# Side-chain changes in a minibinder against a phage tail assembly protein

The target was a phage tail assembly protein from Desulfovibrionaceae, or possibly one domain of it. Its binding site was a largely helical surface, mixing nonpolar and acidic side chains, with loops along its edges.

Target sequence: MEKKQVKLLEPIIVGGEELTEITIRRSTVGDEEDAMEMAIRLKRPKNSVTVEVCMFSKLTRLPYDAIRSLYGPDYTALREALNELNAPEGEDPTMTPETDGMPERSLED

Starting minibinder, 82 residues: GLSFDERMEAQFRTHFRLIRNYLRAVEKISGGRPLSEADFAEIERAVRALHERLYRKGVYSFALFIPVLALALRLAARIRAR

Here is the predicted structure of the unmutated complex.
């Protein structure tokens, strides 16, 4: 499956249209490079969250600010959907909120 | 196909190549001192440990890349502050 739909708990407004659902596609290494270039153009290359928002903006074809406006649980659902889309063939994707929280603790170390 | 461990290593190799290139691009913009090969080896060791832990927990691809990138950026900043 190359795309997933993510139902939003809190709708967002994009271009005057209310969205209750976001479609996200599978990412490639090229998308990762592009997201990093976007973060550089936004003058925040040292902020990994900026890179993540850039990627989601690219994969959903929604504006950067729209992705930044997502309700936290909806943002997490988007991340989980991408992890499932990108899971290697034959493996069960199991990313959970606890897993998503580990990187911040690692940064403190 | 590749085994679990081989897929994990292949993904790490791709991710660290991207991170290395990104750290170089950022240093050119910021004007900070270039990281040495020893500095990259230090960063690689730390981020590999995190990458392997997350991969074994079912975090893959971009969802795995971001926390690993975050750690690499923090380590680069700490090394430059020494």
């Amino acid at each position: 499956m190359e795309k997933k739909q993510v139902k939003l708990l809190e709708p967002i407004i994009v271009g005057g249209e209310e969205l209750t659902e976001i479609t996200i596609r599978r990412s490639t290494v090229g998308d990762e490079e592009d997201a990093m270039e976007m973060a550089i153009r936004l003058k925040r290359p040292k902020n990994s969250v900026t890179v993540e928002v850039c990627m989601f903006s690219k994969l959903t074809r929604l504006p950067y600010d729209a992705i930044r406006s997502l309700y936290g649980p909806d943002y997490t659902a988007l991340r989980e959907a991408l992890n499932e889309l990108n899971a290697p063939e034959g493996e069960d994707p199991t990313m959970t909120p606890e897993t998503d929280g580990m990187p911040e603790r690692s940064l403190e170390d | 196909g590749l085994s679990f461990d081989e897929r994990m290593e292949a993904q790490f190799r791709t991710h660290f190549r991207l991170i290395r290139n990104y750290l170089r691009a950022v240093e050119k913009i910021s004007g900070g001192r270039p990281l040495s090969e020893a500095d990259f080896a230090e960063i690689e060791r730390a981020v590999r440990a995190l990458h392997e832990r997350l991969y074994r927990k079912g975090v893959y691809s971009f969802a795995l890349f971001i926390p690993v990138l975050a750690l690499a950026l923090r380590l680069a900043a700490r090394i430059r502050a020494r």

The binder's first helix lay across target Val29, Met36 and Ile40 and reached the loop carrying Pro45 and Lys46. Its third helix met target Val51, Met55 and Leu82, while the loop before that helix ran past target Asn83 and Asn86.

All structures and binding effects described here came from a predictive model, and none from an experiment. Each design was made from, and compared with, the best one so far, called the reference.

## 1. R53E + Y55W

In the binder's second helix, Arg53 had no stable contact with the target and Tyr55 only grazed target Glu91. Predicted binding was essentially unchanged. Trp55 rested against target Pro88, while Glu53 found no partner, so the added surface at the rim brought no evident gain.

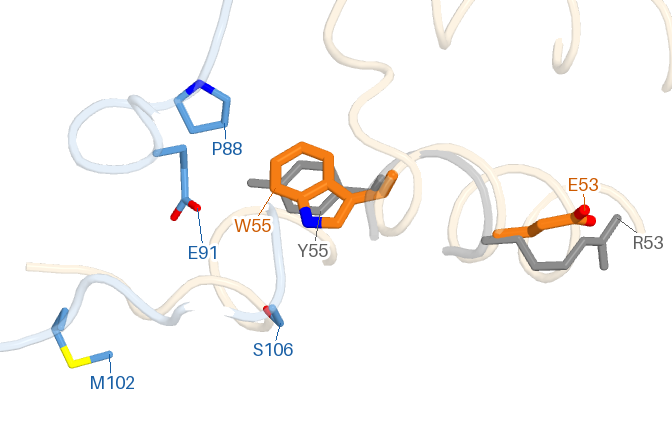
Y55W and R53E with target Pro88 and Glu91; in the close-ups, old side chains are gray, new ones orange and target residues blue. Only one of the repeated predictions is pictured each time, with dashes for its possible hydrogen bonds; the text follows the consensus of the predictions, so the two can differ.

## 2. Y22F + S30Y

On the first helix, binder Tyr22 lay against target Met36, Ile40 and Pro45 and hydrogen-bonded to the proline's backbone, while binder Ser30 brushed target Lys46. The pair left predicted affinity about level. Phe22 kept the packing without the hydrogen bond, and Tyr30 leaned on target Pro45. The hydroxyl at position 22 may have been dispensable, unless the new contact made up for it.

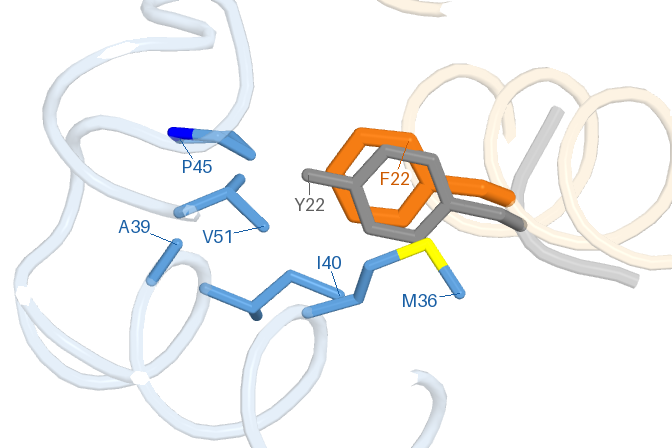
Y22F among target Met36, Ile40 and Pro45.

## 3. F4L + A70M

Binder Phe4, early in the first helix, lightly touched target Glu91, and Ala70 in the binder's third helix just reached target Ser48. Predicted binding was greatly reduced, and the binder could no longer be placed reliably. A long methionine may have crowded the interface, but there were no dependable contacts to show this or to separate the two changes.

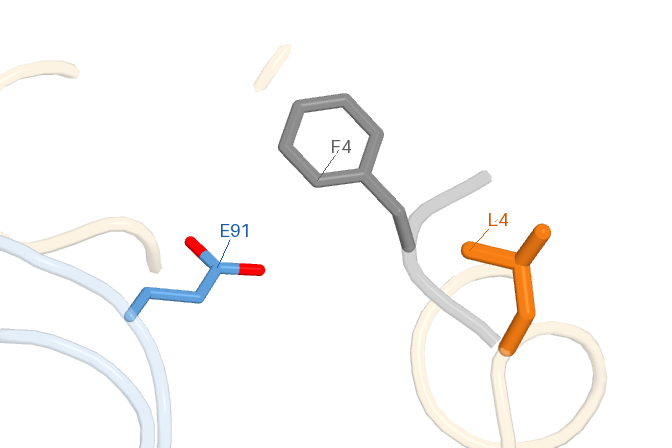
F4L beside target Glu91, with the variant laid onto the earlier design's pose.

## 4. R7K

Arg7 of the binder's first helix formed a salt bridge with target Glu91. With lysine there, predicted binding was about the same. Lys7 kept the charge but held no steady contact, suggesting that the bridge contributed little, as is common for ion pairs exposed to water.

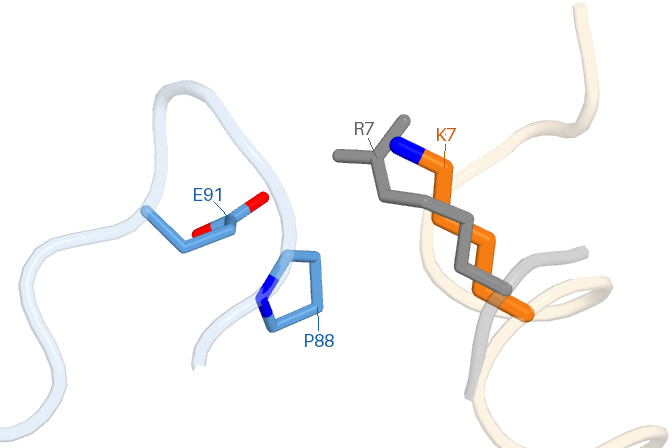
R7K with target Pro88 and Glu91.

## 5. L73V + R78K

In the binder's third helix, Leu73 rested on target Lys46, whereas Arg78 had no lasting partner. Predicted affinity was lower. Val73 still met target Lys46 and binder Lys78 stayed free, but the binder shifted on the site. Perhaps the shorter valine required that movement, although this pair alone could not assign the loss.

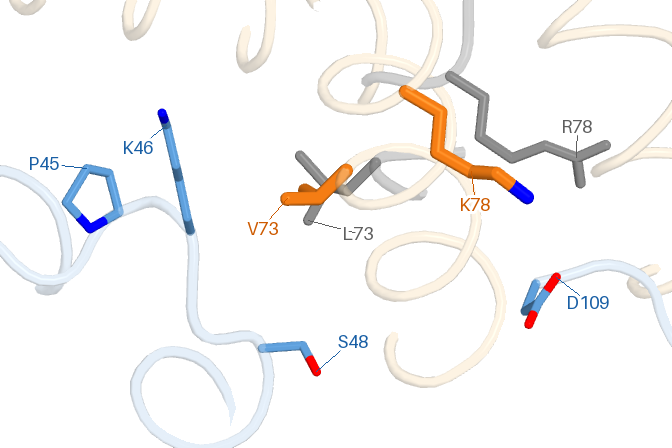
L73V and R78K with target Pro45, Lys46 and Ser48.

## 6. L18R + S61G

Leu18 on the binder's first helix spanned target Val29, Glu32, Glu33 and Met36. Ser61, in the binder loop before the third helix, touched and hydrogen-bonded to target Asn86. Predicted binding was effectively unchanged. Arg18 retained only target Val29, Gly61 scarcely reached target Asn86, and binder Tyr60 gained packing against target Glu91. The lost contacts were probably either minor or offset.

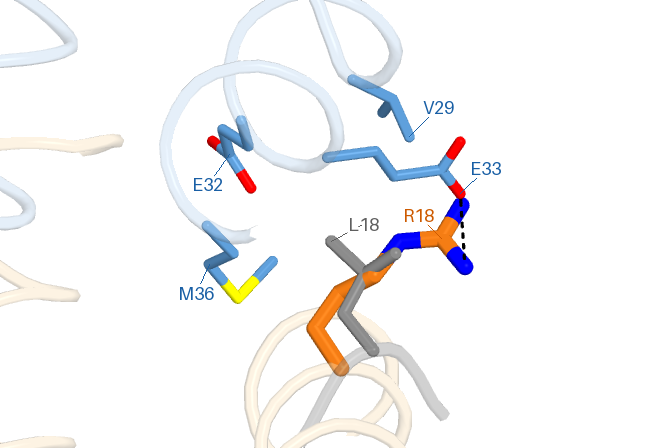
L18R facing target Val29, Glu32, Glu33 and Met36.

## 7. F62Y

Binder Phe62, at the start of the third helix, sat in a pocket formed by target Glu32, Val51, Glu52, Met55 and Leu82. Adding a hydroxyl reduced predicted binding. Tyr62 kept most of those neighbours but exchanged packing on target Val51 for a hydrogen bond to its backbone. A hydroxyl must shed water to enter such a pocket, and the new bond probably did not repay that cost.

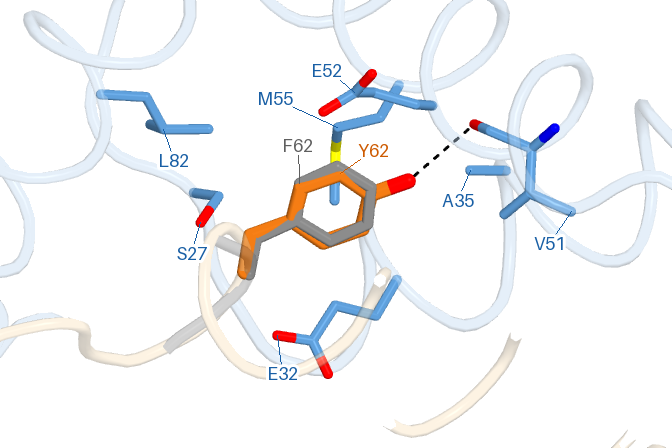
F62Y among target Glu32, Val51, Glu52, Met55 and Leu82, with the old binder laid onto the new pose.

## 8. L69I

Further along the third helix, binder Leu69 fitted against target Ser48 and Val51. Its isomer gave a lower predicted affinity. Ile69 lost target Val51 and only skimmed Met36 and Ser48. Isoleucine branches closer to the backbone, so its equal bulk apparently sat in a less useful place.

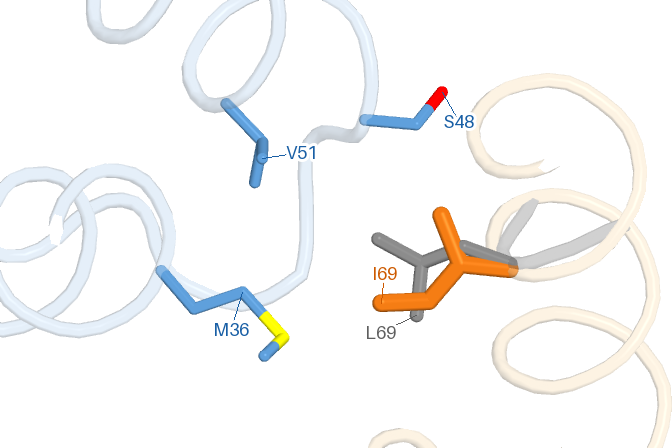
L69I with target Met36, Ser48 and Val51.

## 9. S30E

Binder Ser30, at the end of the first helix, made only glancing contact with target Lys46. Glutamate improved predicted binding, and this design replaced the start as the reference. Glu30 lay along the lysine and formed a salt bridge with it. Charge pairing was the likely benefit, since the larger but neutral tyrosine had brought no gain when tried alongside Y22F.

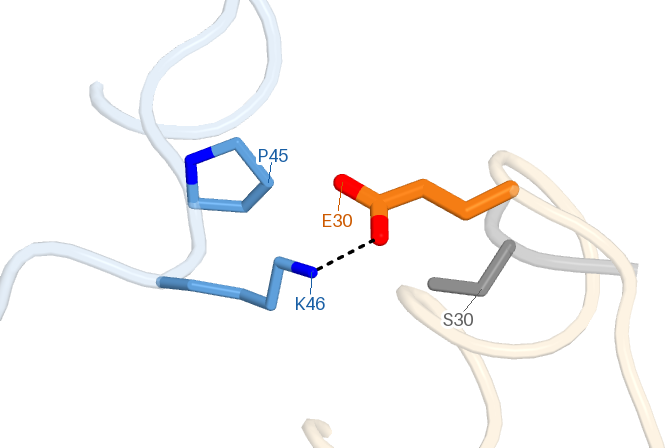
S30E beside target Pro45 and Lys46.

## 10. L73V

Binder Leu73, which leaned on target Lys46, was now shortened on its own in the reference carrying S30E. Predicted affinity was much lower. Val73 still touched the same lysine, so the contacts did not explain the size of the loss. Valine's shorter reach and poorer fit to a helix were plausible causes, and the result made L73V the likelier source of the loss in design 5.

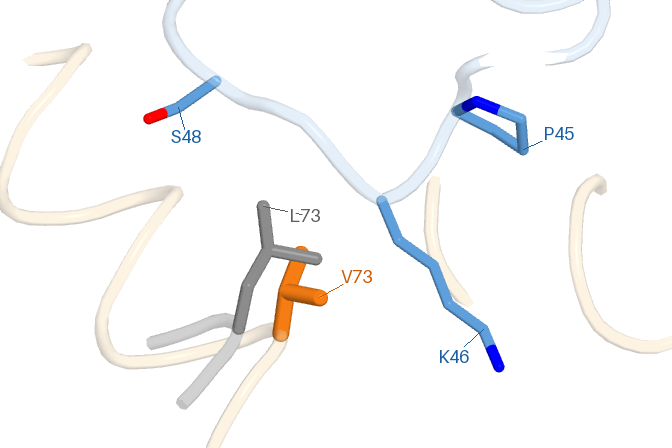
L73V with target Pro45, Lys46 and Ser48.

## 11. A63S + F65L

Early in the binder's third helix, Ala63 touched target Asn83 and Phe65 covered target Met36. Predicted binding improved, and both changes entered the reference. Ser63 stayed against target Asn83, while Leu65 met target Glu32.

Neighbouring contacts also adjusted. Binder Tyr22 reached target Val51, binder Leu69 reached target Met36, and the backbone of binder Phe62 hydrogen-bonded to target Glu32, although binder Leu18 left target Val29. The smaller leucine may have let the helices settle more closely, but neither change was tested alone.

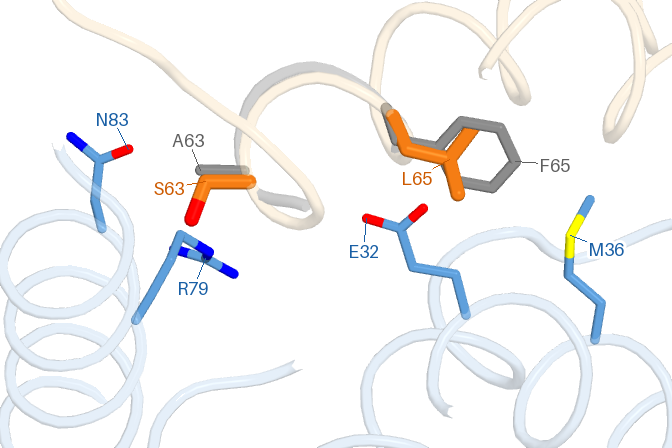
F65L and A63S with target Glu32, Met36, Arg79 and Asn83.

## 12. D5E + L73Q

Asp5 in the binder's first helix had no regular target contact, and binder Leu73 lay on target Lys46. Predicted affinity stayed about where it was. Glu5 remained free, while Gln73 kept the lysine contact and hydrogen-bonded to the backbone of target Pro45. The binder shifted, and its Tyr22 lost target Val51. Set beside valine, glutamine suggested that reach mattered more at position 73 than a purely nonpolar side chain.

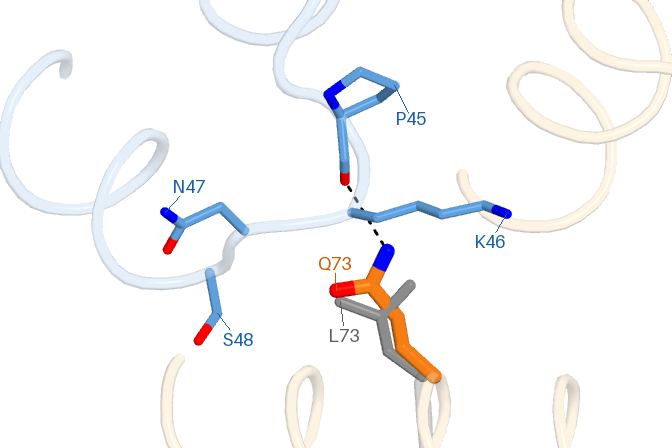
L73Q beside target Pro45, Lys46, Asn47 and Ser48.

## 13. R7V + L73K

This design replaced binder Arg7, paired with target Glu91, and binder Leu73, resting on target Lys46. Predicted binding was sharply reduced. Neither new side chain held a contact, and the binder moved so that its Tyr22 and Val26 left target Pro45. New contacts from binder His15, Ala25 and Glu30 to target Glu32, Ile40 and Lys43, respectively, did not compensate. Because design 4 had tolerated losing the Arg7 bridge, repulsion between binder Lys73 and target Lys46 seemed the likelier cause.

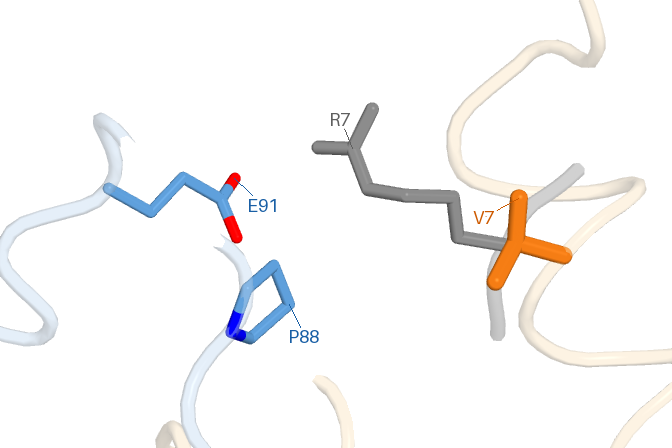
R7V with target Pro88 and Glu91.

## 14. G58Y + F62W

The backbone of binder loop residue Gly58 hydrogen-bonded to target Asn83, and binder Phe62 filled the pocket by target Val51, Met55 and Leu82. Enlarging both gave a lower predicted affinity. Tyr58 had no stable contact, and Trp62 lost target Val51 while gaining a backbone hydrogen bond to target Asn83.

In the shifted pose, binder Tyr60 and Ser63 let go of that asparagine, although binder Ser61 bonded to it. Either an oversized ring or the loss of glycine's flexibility could have disturbed the loop.

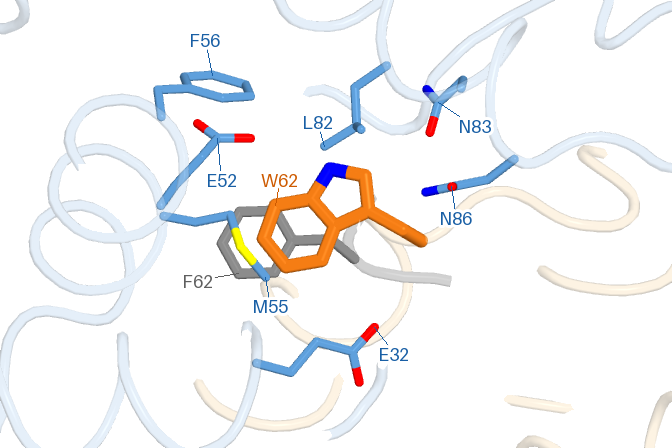
F62W among target Glu32, Glu52, Met55, Leu82 and Asn83, with the old binder laid onto the new pose.

## 15. Y22L + F62Y

Binder Tyr22 covered target Met36, Ile40, Pro45 and Val51 and bonded to the proline's backbone, while binder Phe62 occupied its pocket. Predicted affinity was far lower. Leu22 lost the hydrogen bond, and both new residues lost target Val51. Tyr62 reached target Phe56 and hydrogen-bonded to Glu52, but the binder shifted and its Ile29 left target Ile40. F62Y had already been unfavourable alone, and removing the ring at position 22 probably added to the cost.

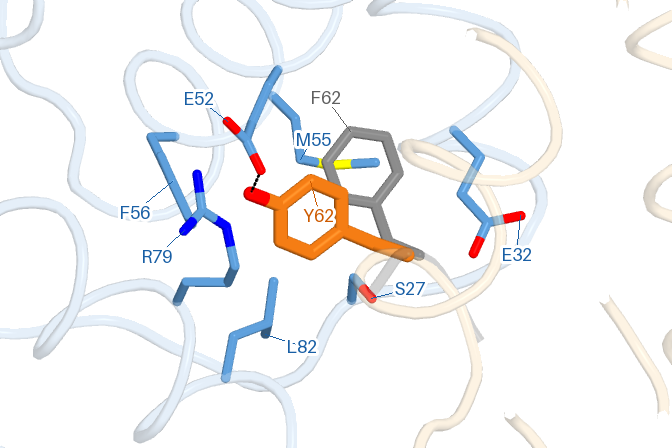
F62Y with target Glu32, Glu52, Met55, Phe56 and Leu82.

## 16. L18T

In the reference, binder Leu18 contacted target Glu32, Glu33 and Met36. Threonine left predicted binding roughly unchanged. Thr18 kept only the methionine, and a shift in pose removed further contacts, including binder Thr14 with target Val29 and the backbone bond from binder Phe62 to target Glu32. As in design 6, broad packing at position 18 appeared to be optional.

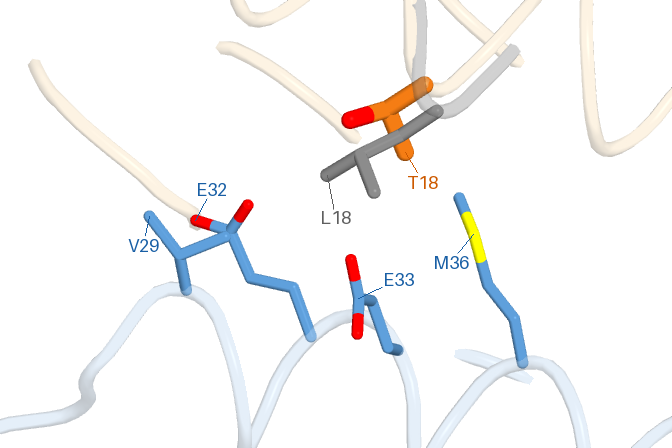
L18T facing target Val29, Glu32, Glu33 and Met36.

## 17. G32E + A70D

Binder Gly32, in the loop after the first helix, had no persistent target contact, and binder Ala70 grazed target Ser48. Predicted affinity was higher, and both changes were kept. The binder's new Glu32 formed a salt bridge with target Lys46, and its Asp70 touched and hydrogen-bonded to target Ser48. Binder Leu69 gave up that serine, and binder Tyr22 lost target Val51.

Both carboxylates found suitable partners, so either could have supplied the gain. A short hydrogen-bond acceptor may also have suited position 70 better than the methionine of design 3.

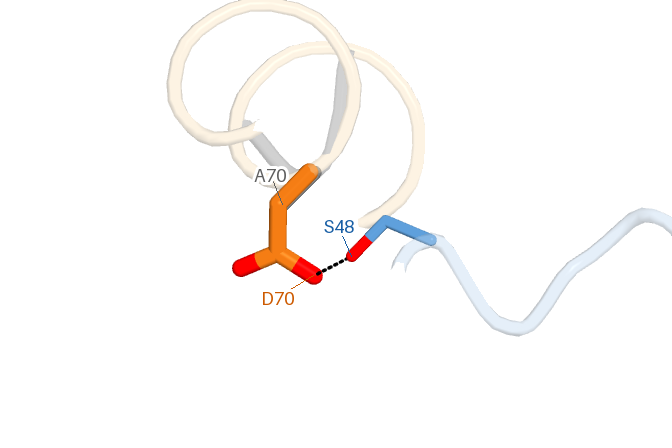
A70D beside target Ser48.

## The resulting binder and what the predictions favor

Design 17 was the best overall, carrying S30E + G32E + A63S + F65L + A70D. Its predicted binding was greatly improved over the start, and its interface was modelled with confidence. Binder Glu30 still lay against target Lys46, but binder Glu32 now supplied the salt bridge.

Final sequence: GLSFDERMEAQFRTHFRLIRNYLRAVEKIEGERPLSEADFAEIERAVRALHERLYRKGVYSFSLLIPVLDLALRLAARIRAR

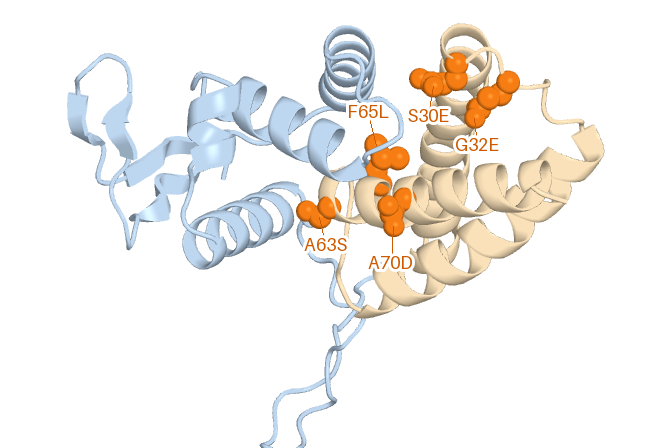
The whole final complex, with the target pale blue, the binder pale orange and side chains that differ from the start as orange spheres.

The predictions favored a closely fitted nonpolar core. On the binder, that meant phenylalanine at 62 in the pocket of target Val51, Met55 and Leu82, leucine at 69 against target Val51, and probably an aromatic ring at 22 over target Met36, Ile40 and Pro45. Serine at 63 and leucine at 65 were favored as a pair, beside a binder loop whose backbone held target Asn83.

At the edge, they favored acidic residues at binder positions 30 and 32 facing target Lys46, and aspartate at 70 facing target Ser48, the last two tested only together. Binder position 73 suited a long, uncharged side chain such as leucine or glutamine, whereas 18 was permissive and 7 accepted lysine. The choices to avoid in the binder were tyrosine at 62, isoleucine at 69 and valine at 73. Paired changes also cast doubt on leucine at 22, tyrosine at 58, tryptophan at 62, methionine at 70 and a positive charge at 73 next to target Lys46.